User: The target is a STAS domain-containing protein from Streptomyces: MPPSRFSVRHQDRGTRVAITVVGDIDLTTAPLVRGALARCLPARTVDVDLTGVGFCDVSALNVFVAAAEAIGRTGAVLRLHRPPDSLVRVVRITGCALHLSSPRPAGEGRGEALPSPLAG

The starting design is a 72-residue minibinder: MVEIERFRAPPGYDFTAYRRLSDGRLYLAQYSRHARRWHLYEVPAPGLLEIVFTADSEAEVEREALRRLRAQ

Where do they meet?

Expert: The binder's strands and loops cover a hydrophobic patch around target V58, V90 and I93, bordered by polar residues such as target D57 and R89. All structures and outcomes here come from computation, not from an assay. Residues are the binder's unless marked as the target's.

User: Does predicted binding survive A9P+F15Y+H34L intact? In the loops, A9 grazes target R89, F15 rests on target V58, R89 and V90, and H34 meets target T28.

Expert: No, it is predicted to weaken. No reliable pose emerges, so contacts cannot explain why.

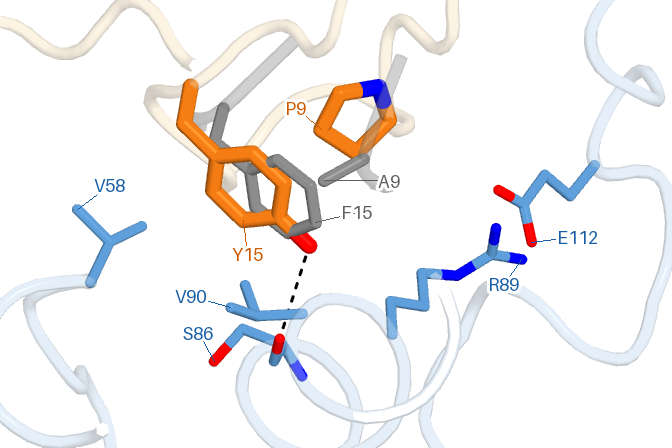
F15Y and A9P near target V58, R89 and V90, with old side chains gray, new ones orange and target residues blue. Dashes in these pictures mark polar contacts in a single prediction; a bond that most other predictions lack is treated as absent in the text.

User: Is Q30N+H34L+L66E predicted to bind worse than the start? Strand residue Q30 contacts target F55 and D57 and hydrogen-bonds to target V58's backbone. H34 meets target T28, and helical L66 grazes target L118.

Expert: Yes, worse, as modelled. The pose shifts, and N30 bonds to target D57 while Y41 stops doing so. L34 still meets target T28. Asparagine may be too short, though it isn't tested alone.

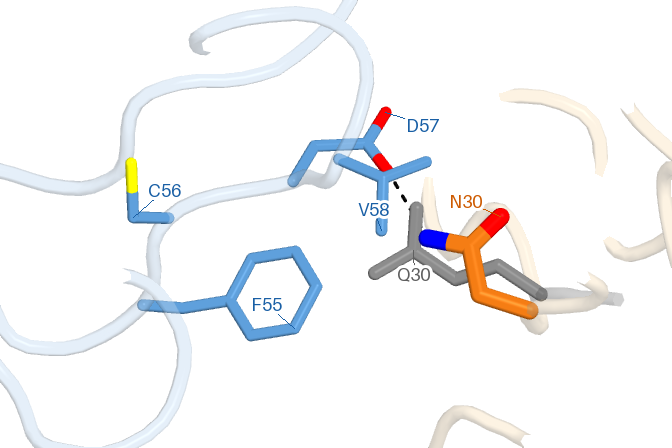
Q30N beside target F55, D57 and V58.

User: Does V2P+S22D+H34S push computed affinity up or down? V2 shares a backbone bond with target G120, loop residue S22 has no steady partner, and H34 meets target T28.

Expert: Neither, the prediction suggests, so the start stays. P2, lacking an amide hydrogen, loses its bond, while S34 meets target D26.

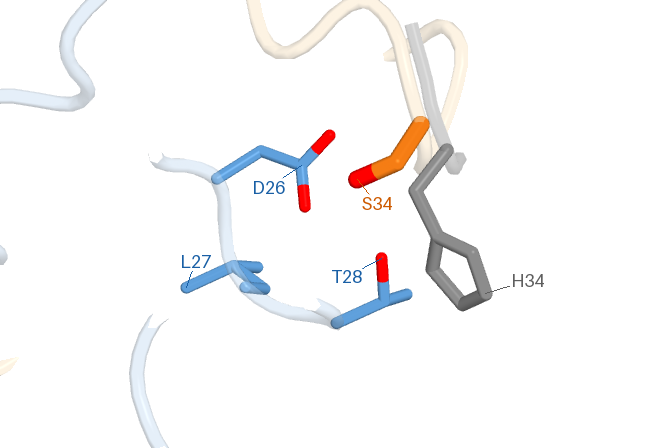
H34S beside target D26, L27 and T28.

User: With F15Y+L48D+I51V, is the binder expected to hold on differently? F15 covers target V58, R89 and V90, while L48 brushes target N62 and I51 target L27.

Expert: Yes, its predicted hold weakens. In a shifted pose, D48 forms a salt bridge with target R34, but Y15 only skims target V90 and I93. Its hydroxyl may suit that greasy patch poorly.

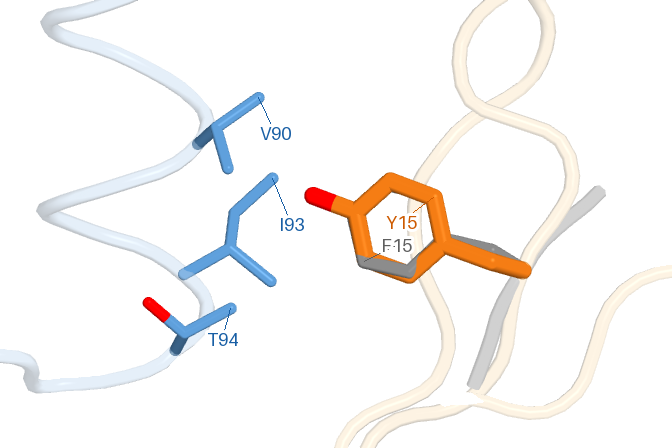
F15Y near target V90, I93 and T94, with the old binder overlaid on the new pose.

User: Does modelled binding survive Y13R intact? This loop tyrosine leans on target S86.

Expert: Yes, and it is predicted to improve, making this the best design so far and the base for further changes. R13 has no steady partner, but F15's backbone gains a hydrogen bond to target R89, so the benefit may be indirect.

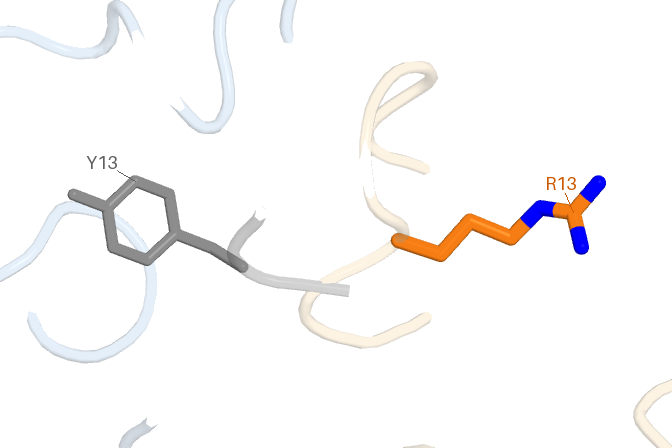
Y13R, with the old binder overlaid on the new pose.

User: Is V2L+Y41Q+L49N expected to bind worse? V2 pairs with target G120. Strand residue Y41 and loop residue L49 both cover target V58 and S59, bonding to target D57 and N62 respectively.

Expert: Yes, far worse in the prediction, with no dependable pose. Removing two large side chains from around target V58 is a plausible cause.

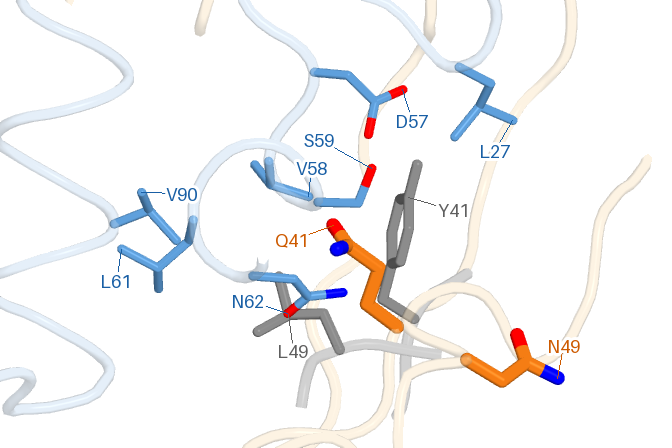
Y41Q and L49N, placed on the earlier pose near target D57, V58, S59 and N62.

User: Does A35H move predicted affinity up or down? This loop alanine has no steady contact.

Expert: Down, as computed. H35 just brushes target L27, while hydrogen bonds from F15 to target R89 and Q30 to target C56 disappear. The added bulk may unsettle this particular fit.

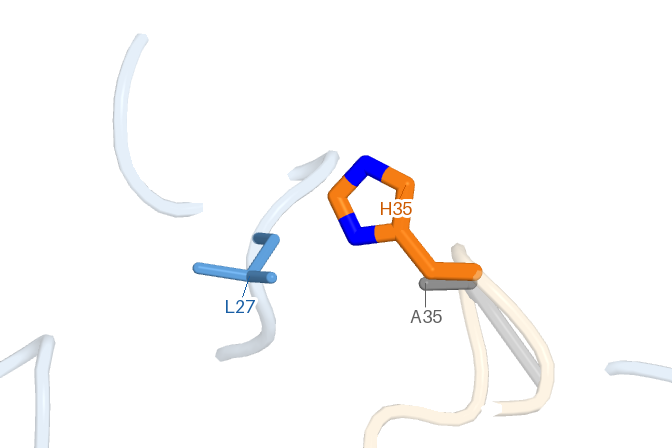
A35H beside target L27, with the old binder overlaid.

User: If we swap in D14Q+S32F+L48Y, does the predicted hold change? D14 touches target S86, strand residue S32 grazes target F55, and L48's backbone bonds to target N62.

Expert: Yes, the modelled hold is far weaker. F32 reaches target D26 and L27, but Q14 loses contact, Y48 only skims the target, and F15 loses its bond to target R89. The new packing apparently cannot compensate.

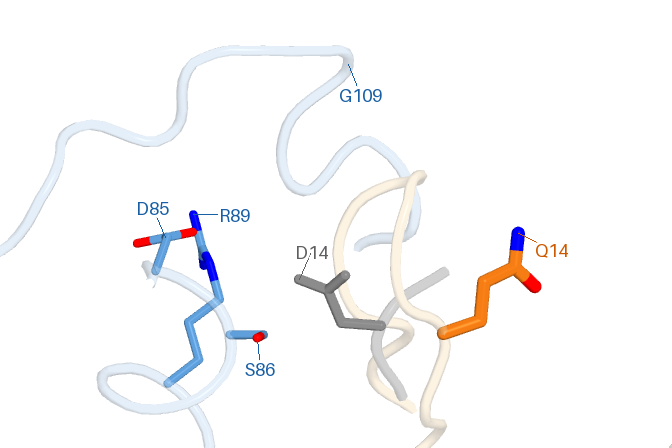
D14Q near target D85, S86 and R89.

User: Does computed binding survive H34S alone? H34 now lies against target D26 and T28.

Expert: It is predicted to weaken. The pose shifts, and S34 keeps only target D26. The earlier combination containing it comes out even, so the cost seems to depend on context.

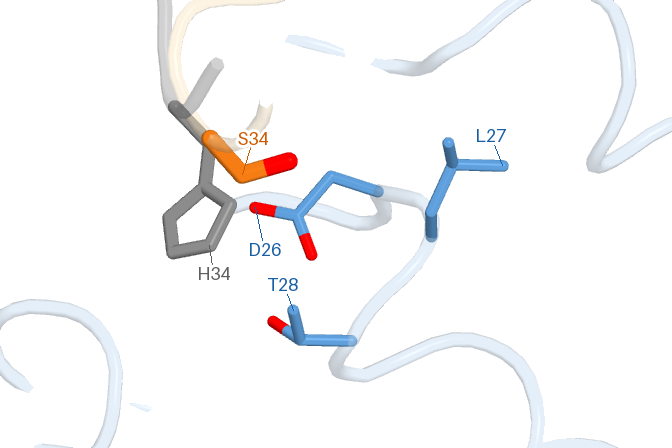
H34S near target D26, L27 and T28.

User: Is P11N expected to bind worse? This loop proline grazes target E108.

Expert: Yes, worse, by prediction. N11 finds no steady partner, the binder shifts, and F15 loses its bond to target R89. Proline's stiffness may help this version of the loop.

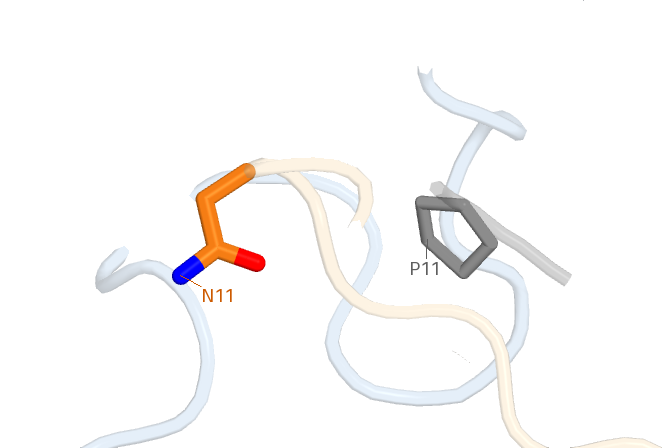
P11N, with the old binder overlaid on the new pose.

User: Does Q30E push modelled affinity up or down? Q30 sits against target F55 and D57 and bonds to the backbone of target C56 and V58.

Expert: Predicted affinity goes down. E30 keeps the bond to target V58 but brings a negative charge close to target D57, which probably repels it.

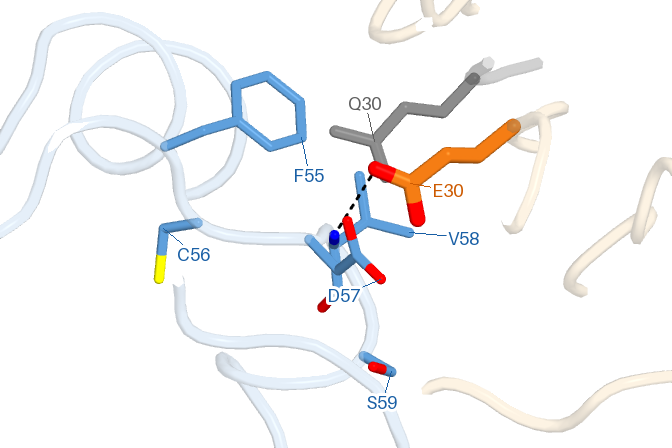
Q30E beside target C56, D57 and V58.

User: With R8P+P10E+P11N, is the binder expected to hold on differently? In this loop, R8 grazes target R89, P10 has no steady partner, and P11 grazes target E108.

Expert: Yes, it is predicted to hold better and becomes the best design so far. P8 and E10 make only glancing contacts, and N11 no steady ones. However, the pose shifts and the first strand engages the target's tail: I4 pairs backbones with target L114, and E5 meets target G111. Relocating proline may reshape the loop to allow this, though no single change earns the credit.

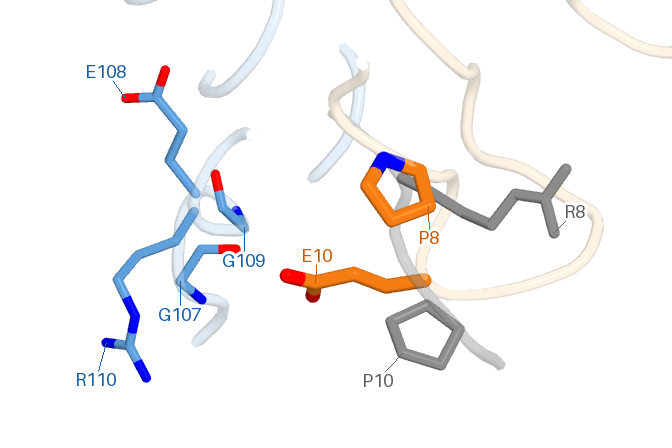
P10E and R8P near target G107, E108 and R110, with the old binder overlaid.

User: Does modelled binding survive L26P+L48I+I51N intact? Strand residue L26 touches target I93, L48's backbone bonds to target N62, and I51 grazes target L27.

Expert: No, predicted binding falls sharply. P26 still meets target I93, but the pose moves, I48 merely brushes target N62, and I4 releases target L114. Proline may distort the strand.

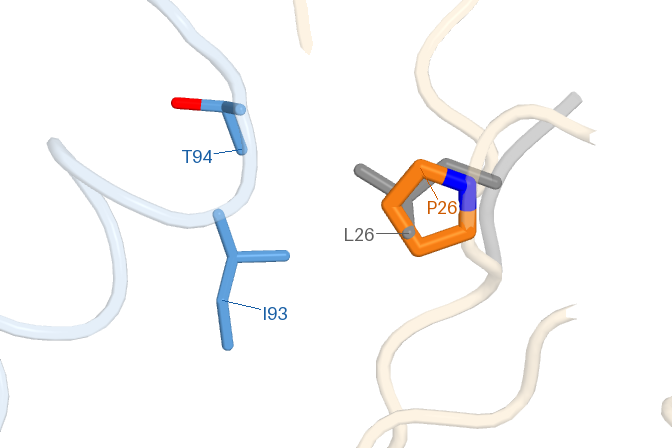
L26P beside target I93 and T94.

User: Is L48N predicted to bind worse, given L48's backbone bond to target N62?

Expert: No, about equally in the model, and L48 stays. N48 makes the same bond, presumably because it doesn't involve the side chain.

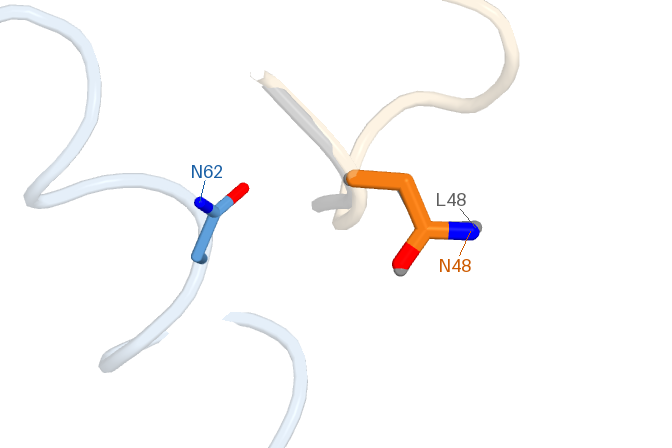
L48N beside target N62, with the old binder overlaid.

User: Does E5M send computed affinity up or down? E5, on the first strand, lies against target G111 and E112.

Expert: Down, the prediction says. M5 meets target I93 in a shifted pose, and I4 and R6 lose their backbone bonds to the tail. A greasy side chain may draw the strand away.

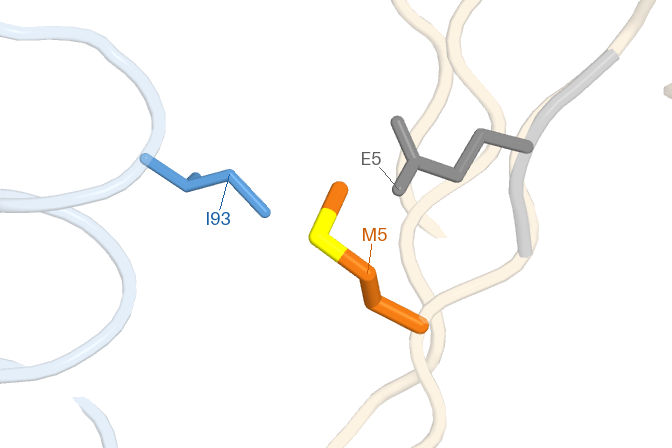
E5M beside target I93, with the old binder overlaid.

User: If we swap in V2I+F7W+F15Y, does the predicted hold change? V2 now lacks a steady partner, F7 touches target I93, R110 and G111, and F15 spans target V58, S86, R89, V90 and I93.

Expert: Yes, the computed hold is much weaker. The pose shifts, W7 and Y15 rest only against target R89, and I4 leaves the tail. The larger, more polar rings probably fit poorly, though their effects aren't separated.

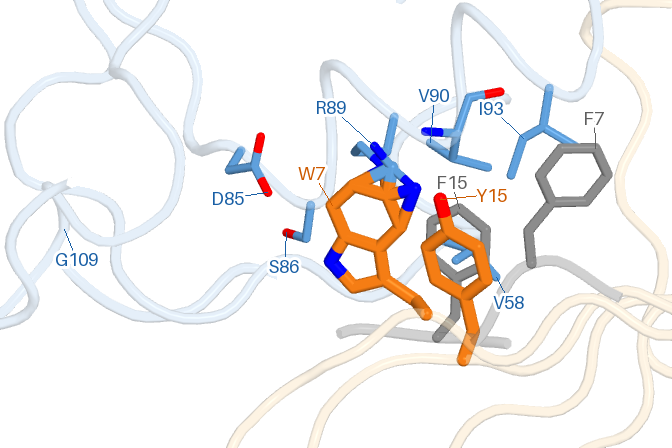
F15Y and F7W near target V58, R89, V90 and I93.

User: Does predicted binding survive E5Y, replacing the glutamate against target G111 and E112?

Expert: It is expected to weaken. Like methionine, Y5 settles on target I93 while the backbone bonds from I4 and R6 vanish, again suggesting a displaced strand.

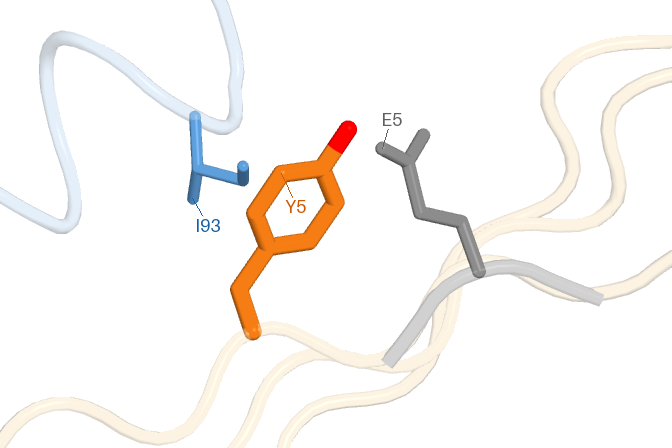
E5Y beside target I93, with the old binder overlaid.

User: Is A35H expected to bind worse in this background? A35 still has no steady contact.

Expert: No, about equally by prediction, and it isn't kept. H35 rests on target L27, perhaps offsetting the tail contacts that I4 and E5 lose.

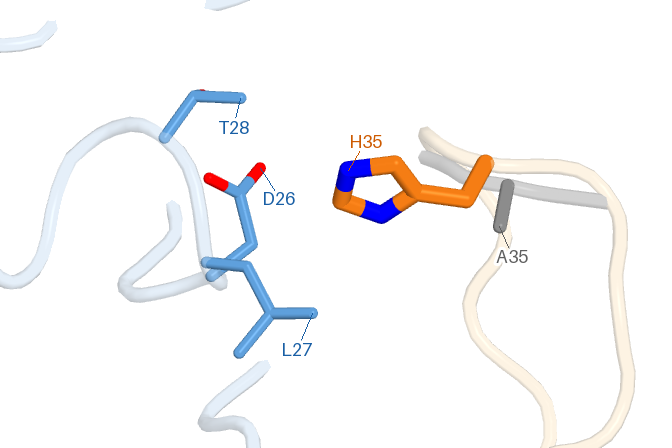
A35H near target D26, L27 and T28.

User: Which design is best overall?

Expert: The one carrying R8P+P10E+P11N+Y13R, predicted to bind far better than the start, with a confidently modelled interface: MVEIERFPAENGRDFTAYRRLSDGRLYLAQYSRHARRWHLYEVPAPGLLEIVFTADSEAEVEREALRRLRAQ

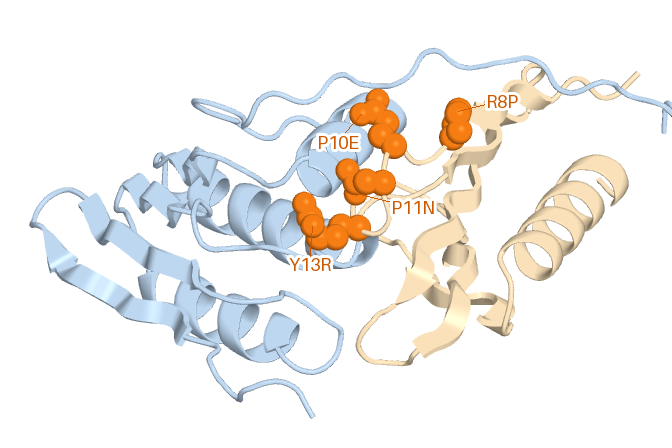
The final complex, with the target pale blue, the binder pale orange and changed side chains as orange spheres.

User: What does this target want from a binder?

Expert: The predictions favor hydrophobic cover for target V58, V90 and I93, from phenylalanines at 7 and 15 and leucines at 26, 28 and 49. Beside target D57, they favor a neutral glutamine at 30 that reaches the target's backbone, and a tyrosine at 41 that both packs and hydrogen-bonds. At the rim, D14 forms a salt bridge with target R89, and H34 covers target D26 and T28.

They also favor R13 and the P8, E10, N11 loop, with I4 and R6 pairing along the target's tail and glutamate kept at 5. Position 48 bonds through its backbone and accepts asparagine.

They argue against a negative charge at 30 and bulky hydrophobic residues at 5. Tyrosine at 15, tryptophan at 7, proline at 26 and polar amides at 41 and 49 also look unfavorable, though these appear only in combinations.